The target is a nucleotide kinase from Eubacteriales, or possibly one domain of it. Its binding site consisted mostly of loops, with a few strand residues, and the binder was a nanobody.

Target sequence: MRHIFLTGSVQCGKSTVITRVLEAWSGAVGGFRTGFGPDRACPERLLYLWSAAEPACYDSDHAVVKFFNGCAPEAIPGRFDALGTAYLTGTPTLWVMDECGRLERDALTFQQAILEKLEGDTPVLGVVREGFPGWTKTIADHPNVELITVTEGNRDALPERILEKLRAN

Starting nanobody: QWQLVESGGGLVQAGGSLRLSCTASGFTFSTYYMGWYRQTAGNEREWVALISTEGHTYYADSVKGRFTISRDNAKNTVYLQMNSLKPEDTAVYYCAAVRVYGYELKPYWGQGTPVTVSS

Backbone model:
Amino acid sequence: MRHIFLTGSVQCGKSTVITRVLEAWSGAVGGFRTGFGPDRACPERLLYLWSAAEPACYDSDHAVVKFFNGCAPEAIPGRFDALGTAYLTGTPTLWVMDECGRLERDALTFQQAILEKLEGDTPVLGVVREGFPGWTKTIADHPNVELITVTEGNRDALPERILEKLRAN
Amino acid sequence: QWQLVESGGGLVQAGGSLRLSCTASGFTFSTYYMGWYRQTAGNEREWVALISTEGHTYYADSVKGRFTISRDNAKNTVYLQMNSLKPEDTAVYYCAAVRVYGYELKPYWGQGTPVTVSS
């Protein structure tokens, strides 16, 4: 299996594992990461998406979802498709996809770009949320994808294991 | 064991100013987002201002330009400078230590300090 996707409970350290792998990766990196920024504890806050090859960027041009306390989050129209496909271009030695889930369920162009990378020869390191019916099941069931559940018990050892697996293929 | 103690509330005429303080104990203050909320009788608690661990500040539209939040990590204290006060600012003001868990906010509340703005 050529691709590794991390899964696990909220705040179990998945993005930290990816960060530690990237710190040791010597080749070109492509793909995307998502996360909250300095506004993350505001009742109305934004989820951001930025290039995995760059530091986190929390300006309004990188916002993809608006969150409201007590309400369903609202994807910003067109943003996942525009940013996500832009960051999935080029010829890196590793694709990062942190993370794939329910929030981009209507971003069909972005989803297609993600699924195309799984058919290619360049390894993917990503995060996928399990337990949802929908488009991410294709990732979880993909024959080239190894799912690894991150726990408090294994997360410190995972970066080295992941590097070994990605370099061997 | 966690404590948040607000002070500085009181009665002030419209156009006046107040400075609220909130002193924290029982947790590592510098690792929490700190905020101010307010509540009037019969209504839900309303967010007013937030300050991040790195000092970024955010304000509700109703107070933007009039209120300033700040923090002093050495004193475990968060402040709310309230200028150009209006009768609509009358409320009980609550200090909060806020942590994000997944997509949810988890505030820990202080006791509250009443503010009355007379016309």

Residues are numbered sequentially along each chain, without an antibody scheme. The nanobody's CDR1 and CDR2 lay against the target loop spanning Phe36 to Pro43, while CDR3 also reached target Gln11, Arg45, Phe67 and Arg129. All structures and binding outcomes here are predictions, with no experimental measurements behind them. Each mutant was made from and compared with the reference, the best design so far, initially the starting nanobody.

## Mutant 1: Y58K

Y58K in CDR2 weakened predicted binding. Tyr58 had rested against target Pro38, Asp39 and Cys42 and hydrogen-bonded to the Asp39 backbone. The mutant could not be placed reliably, but a flexible, charged lysine was probably a poor substitute for a flat ring on this loop.

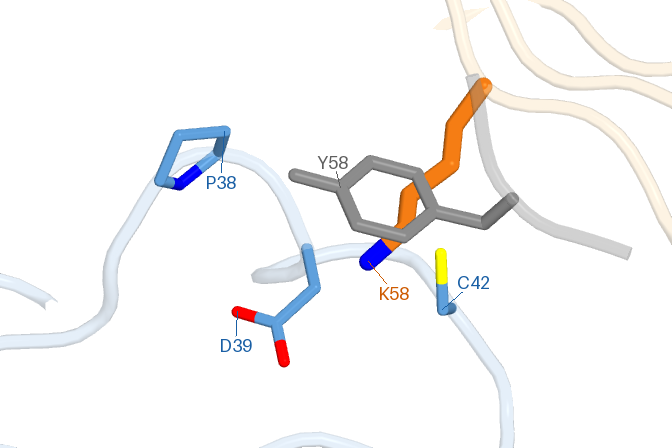
Y58K, with the old side chain in gray, the new one in orange, and target Pro38, Asp39 and Cys42 in blue. In every panel, a dashed line is a polar contact in that particular model; only those that persist from model to model count as bonds in the text.

## Mutant 2: L50E

L50E, also in CDR2, caused a large predicted loss. Leu50 had touched target Ala41 and Cys42, both small and largely nonpolar. No dependable structure emerged, although the cost of burying a carboxylate there is a plausible explanation.

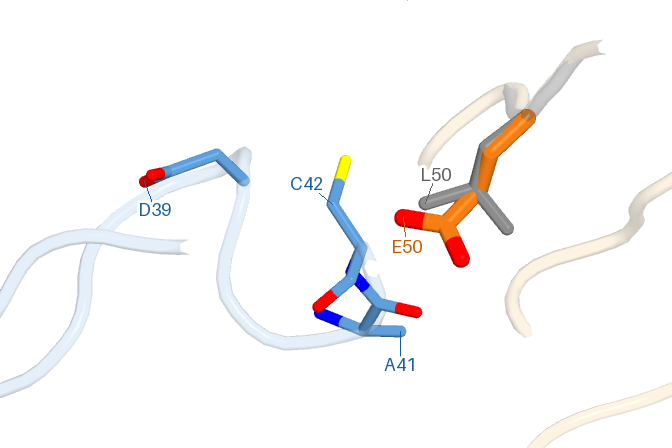
L50E overlaid on the reference pose, near target Asp39, Ala41 and Cys42.

## Mutant 3: L50V/Y58N

The L50V/Y58N mutant was less likely to bind, by the model. Its position on the target was uncertain. Both substitutions shrank side chains that had covered the target loop between Pro38 and Cys42, suggesting lost packing, but their effects could not be separated.

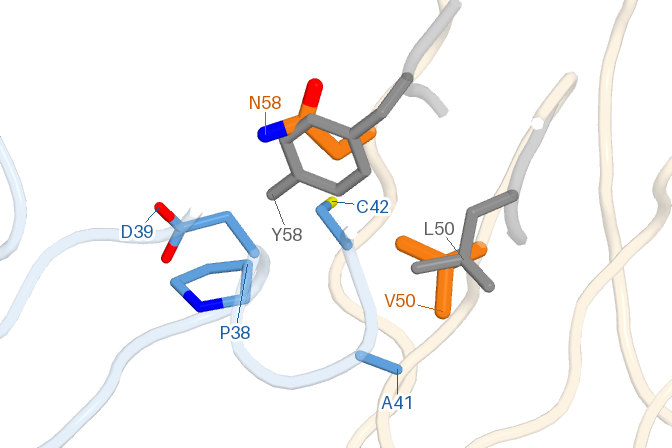
L50V/Y58N with target Pro38, Asp39, Ala41 and Cys42.

## Mutant 4: Y101S

In CDR3, Y101S was predicted to impair binding. Tyr101 had leaned on target Gln11, and serine may have been too short to do so, though the model settled on no clear arrangement.

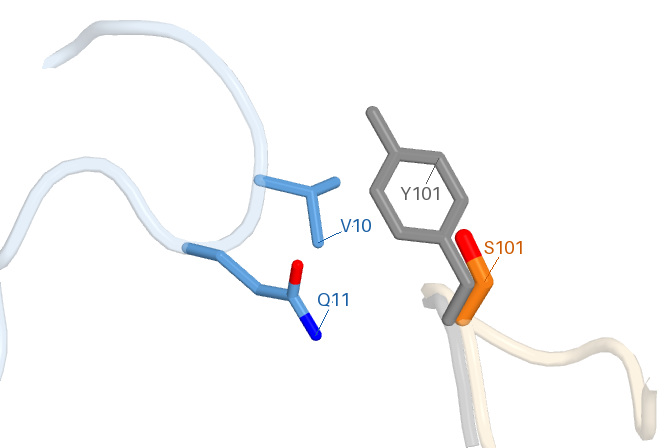
Y101S beside target Val10 and Gln11.

## Mutant 5: Y103W/L105F

The CDR3 pair Y103W/L105F was predicted to be harmful. Binder Tyr103 had nestled against target Phe36, Phe67 and Leu103, hydrogen-bonding to Arg129 and, through its backbone, to Arg45. Binder Leu105 had met target Ala41 and Arg45. The new contacts were unresolved, so crowding by larger side chains and loss of the tyrosine hydroxyl both remained possible causes.

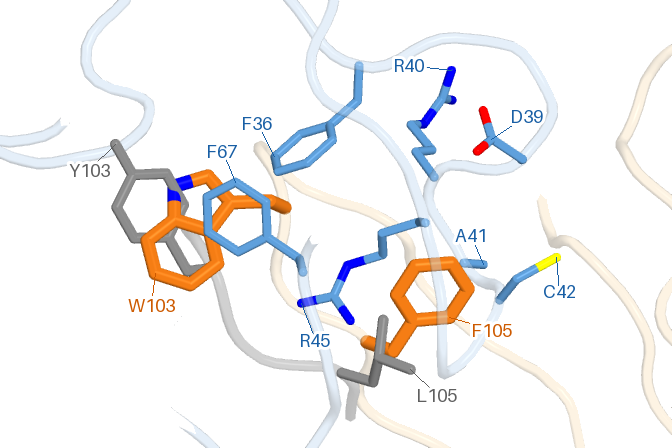
Y103W/L105F overlaid on the reference pose, with target residues including Phe36, Ala41, Arg45 and Phe67.

## Mutant 6: Y33T/G102A

With Y33T/G102A, predicted binding was much weaker. Tyr33 in CDR1 had covered target Pro38, Arg40 and Ala41, with hydrogen bonds to Arg40 and the Pro38 backbone. Gly102 in CDR3 had only grazed target Val10, Gln11 and Phe36. Threonine may have lacked reach, or alanine may have strained CDR3, but there was no trustworthy pose to check.

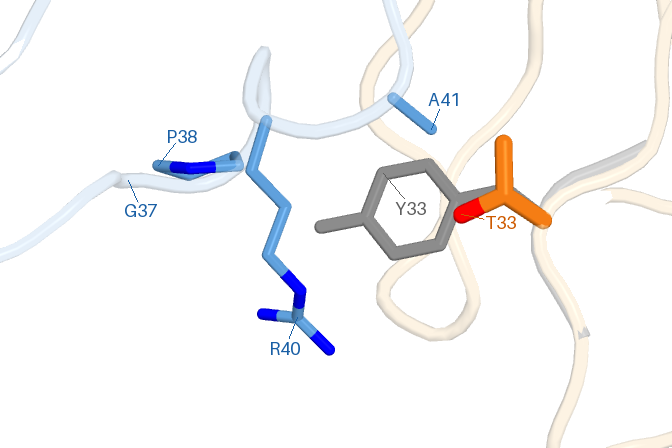
Y33T overlaid on the reference pose, near target Gly37, Pro38, Arg40 and Ala41.

## Mutant 7: Y58F

Y58F produced a predicted gain, and this mutant replaced the starting nanobody as the reference. Phe58 kept the packing against target Pro38, Asp39 and Cys42 while losing the hydrogen bond to the Asp39 backbone. Alongside Y58K, this suggested that the ring was the useful part of tyrosine. An interface hydrogen bond does not always repay the cost of taking a hydroxyl out of water.

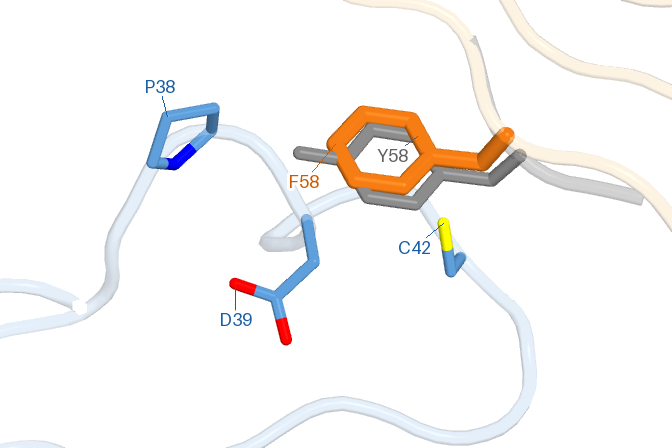
Y58F with target Pro38, Asp39 and Cys42.

## Mutant 8: Y33F/V98M/L105Q

Y33F/V98M/L105Q was predicted to improve binding, and all three substitutions entered the reference. Like leucine, Gln105 lay against target Ala41 and Arg45, but it added hydrogen bonds to the backbone of Arg40, Ala41 and Cys42. An amide suits exposed loop backbone because it can both donate and accept such bonds.

Phe33 retained contact with target Arg40 and Ala41 but lost the packing and hydrogen bond at Pro38. Met98 in CDR3 touched target Ala41, as valine had. This mutant alone could not show which substitution helped.

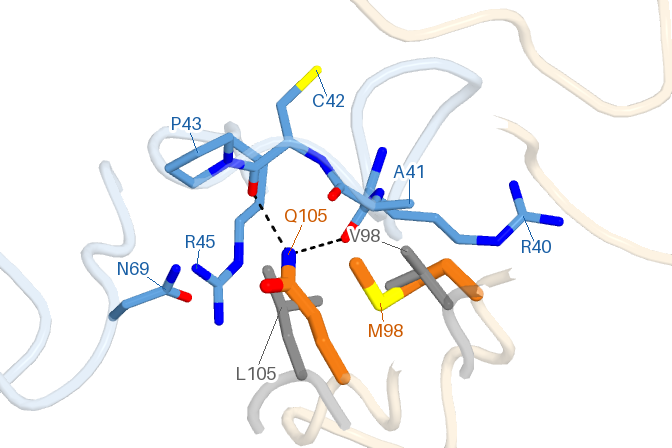
V98M/L105Q with target residues including Arg40, Ala41, Cys42 and Arg45.

## Mutant 9: M98V/Q105L

The double reversion M98V/Q105L gave weaker predicted binding. Both positions kept their packing partners, but the glutamine's hydrogen bonds to the target backbone disappeared. That loss was the likeliest cause, and an added contact between binder Tyr103 and target Leu103 did not compensate.

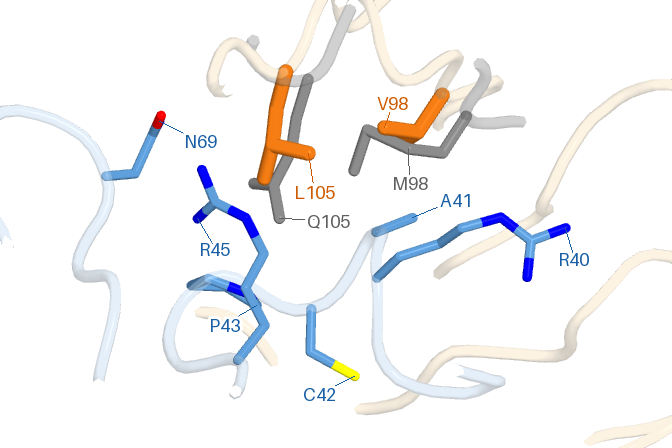
M98V/Q105L near target Arg40, Ala41, Cys42 and Arg45.

## Mutant 10: G102I/Q105L

G102I/Q105L made the nanobody far less likely to bind, by the model. No reliable complex was obtained. Besides removing the glutamine amide, the pair put a bulky, branched residue where Gly102 had scarcely brushed target Val10 and Phe36. A glycine with little contact can still matter by leaving room or allowing a turn, which may have applied here.

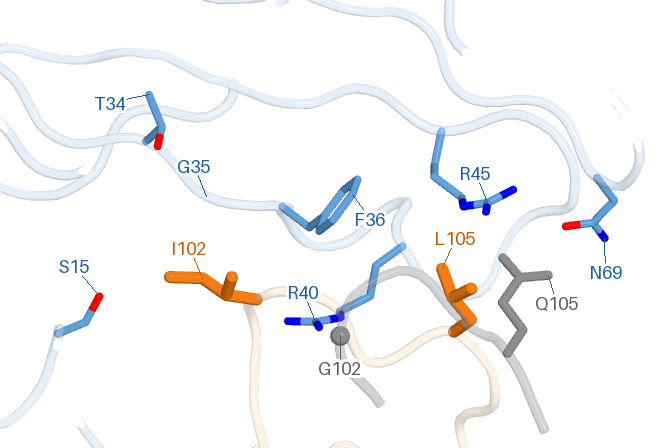
G102I/Q105L with target residues including Phe36, Arg40 and Arg45.

## Mutant 11: Q105L

On its own, Q105L brought a predicted loss. Leu105 still met target Ala41 and Arg45 but could not replace the hydrogen bonds to the loop backbone. New contacts from binder Tyr101 to target Val10, and binder Tyr103 to target Leu103, were not enough. This isolated glutamine's advantage in this reference and implicated G102I in the larger loss of mutant 10.

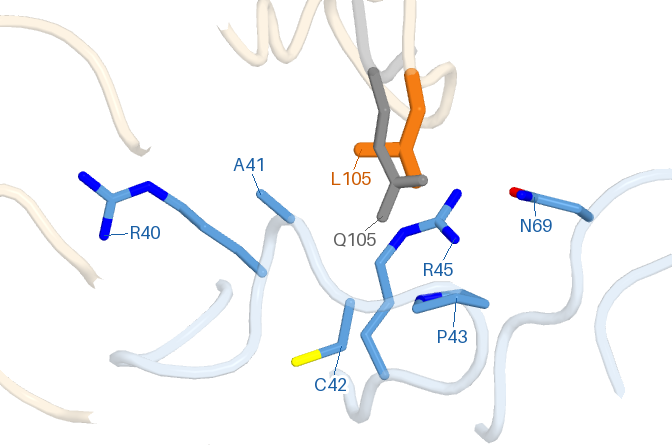
Q105L beside target Arg40, Ala41, Cys42 and Arg45.

## Mutant 12: S52Y/F58Y/Y101H

S52Y/F58Y/Y101H was predicted to be very harmful. Ser52 in CDR2 had lightly touched target Pro38, where a tyrosine might not fit. F58Y restored the less favored hydroxyl, and Y101H offered target Gln11 a smaller, more polar ring. With the binding geometry uncertain, no single substitution could be blamed.

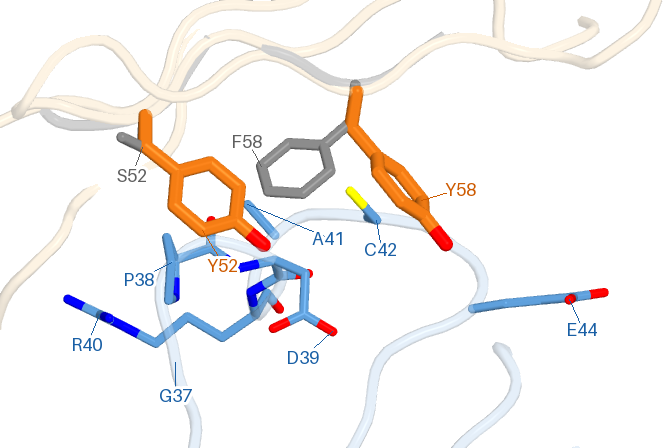
S52Y/F58Y overlaid on the reference pose, with target residues including Pro38, Asp39 and Cys42.

## Mutant 13: F33D/Q105L

Predicted binding was stronger with F33D/Q105L, which became the reference. Asp33 stayed against target Arg40 and Ala41 and formed a salt bridge with Arg40. That arginine also gained a hydrogen bond from binder Thr53 and a salt bridge from binder Glu54, while binder Val100 exchanged contact with target Ala41 for Phe36.

Leu105 lacked the glutamine's hydrogen bonds and touched only target Ala41. Because Q105L alone had been unfavorable, the gain pointed to F33D, probably through a polar, negatively charged setting for the target's Arg40.

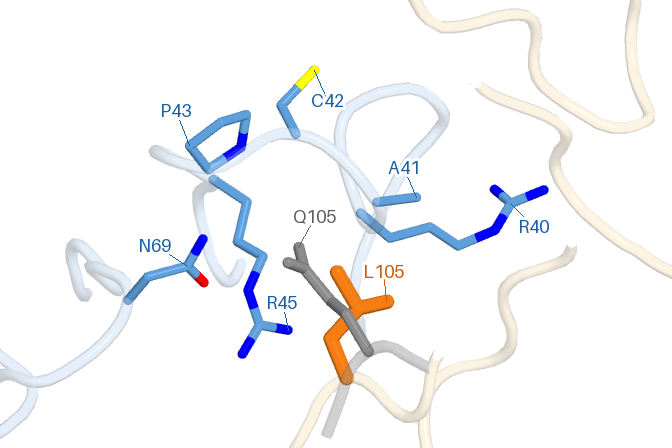
Q105L with target residues including Arg40, Ala41, Cys42 and Arg45.

## Mutant 14: D33W/Y103Q

A large predicted loss followed D33W/Y103Q. The nanobody adopted a different pose, with Trp33 against target Pro38 and Asp39 and the Asp33 salt bridge gone. Binder Tyr103 had packed against target Phe36, Phe67, Leu103 and Arg129 and hydrogen-bonded to Arg45, Glu99 and Arg129, whereas Gln103 made no consistent contact. The pair apparently removed two anchors at once.

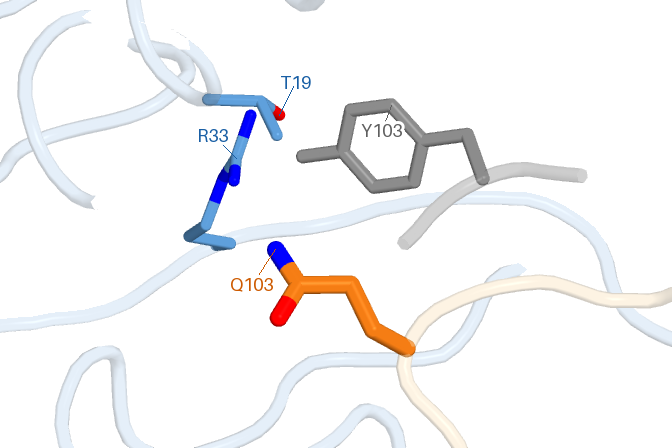
Y103Q, with the reference binder overlaid on the new pose, near target Thr19 and Arg33.

## Mutant 15: D33E/L50D/T53N

D33E/L50D/T53N was predicted to impair binding severely. It altered Asp33 and Thr53, both partners of target Arg40, and put a charge where Leu50 had met target Ala41 and Cys42. The model found no convincing placement. L50D echoed the unfavorable L50E, though disturbed geometry around the arginine could also have contributed.

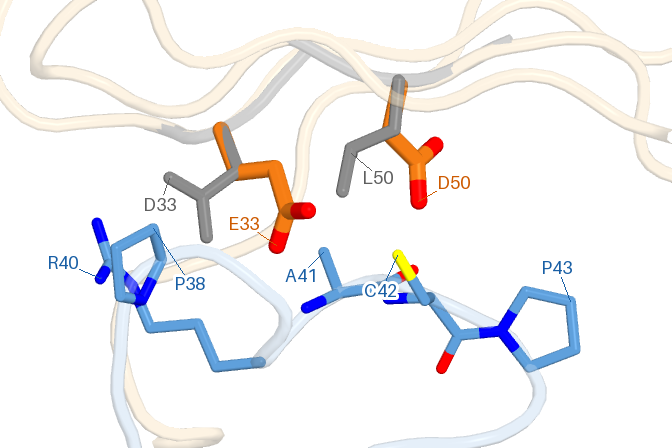
D33E/L50D overlaid on the reference pose, near target Arg40, Ala41 and Cys42.

## Mutant 16: L50M/F58P/Y103I

L50M/F58P/Y103I left predicted binding far weaker. Methionine kept position 50 nonpolar, but proline removed the aromatic ring from target Pro38 and constrained the binder's backbone. Isoleucine lacked both the ring and the hydroxyl that Tyr103 had presented near target Phe36 and Glu99. Any of these could have mattered, and the new contacts could not be established.

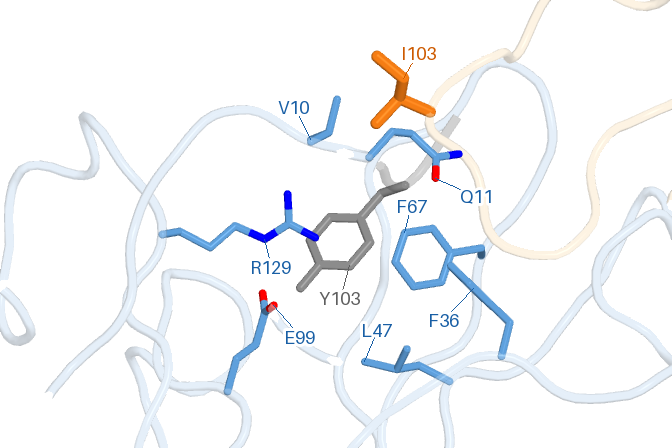
Y103I overlaid on the reference pose, with target residues including Phe36, Phe67, Glu99 and Arg129.

## What the predictions favor

The best design was mutant 13, which differed from the start by Y33D/Y58F/V98M. Its predicted binding was much stronger than the starting nanobody's, and its interface was modelled with confidence.

Final sequence: QWQLVESGGGLVQAGGSLRLSCTASGFTFSTYDMGWYRQTAGNEREWVALISTEGHTFYADSVKGRFTISRDNAKNTVYLQMNSLKPEDTAVYYCAAMRVYGYELKPYWGQGTPVTVSS

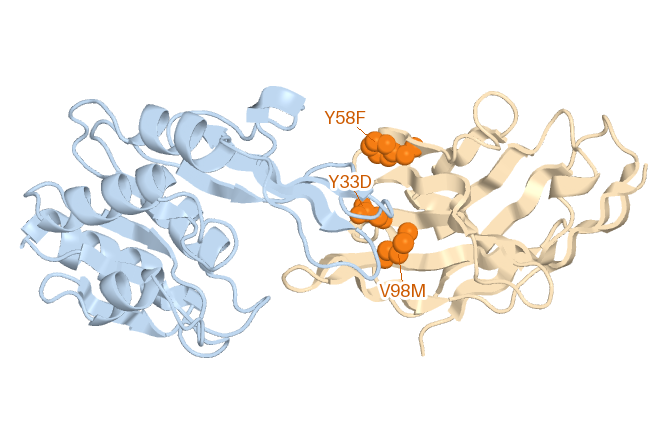
The whole final complex, with the target in pale blue, the binder in pale orange and the Y33D/Y58F/V98M side chains as orange spheres.

The predictions favored a binder that surrounds target Arg40 with acidic and polar partners, here Asp33, Thr53 and Glu54, and covers the neighboring loop with nonpolar Leu50 and Phe58. In CDR3, they favored Tyr101 against target Val10 and Gln11, and Tyr103 for aromatic packing combined with hydrogen bonding. Met98 was carried along without separate evidence of benefit. Gln105 was preferred to leucine alongside Phe33 but was never tried with Asp33.

The clearest things to avoid were an acidic residue at binder position 50, lysine at 58 and serine at 101. Enlarging Gly102 or Ser52, or replacing Tyr103, also accompanied predicted losses, though only in combination with other substitutions.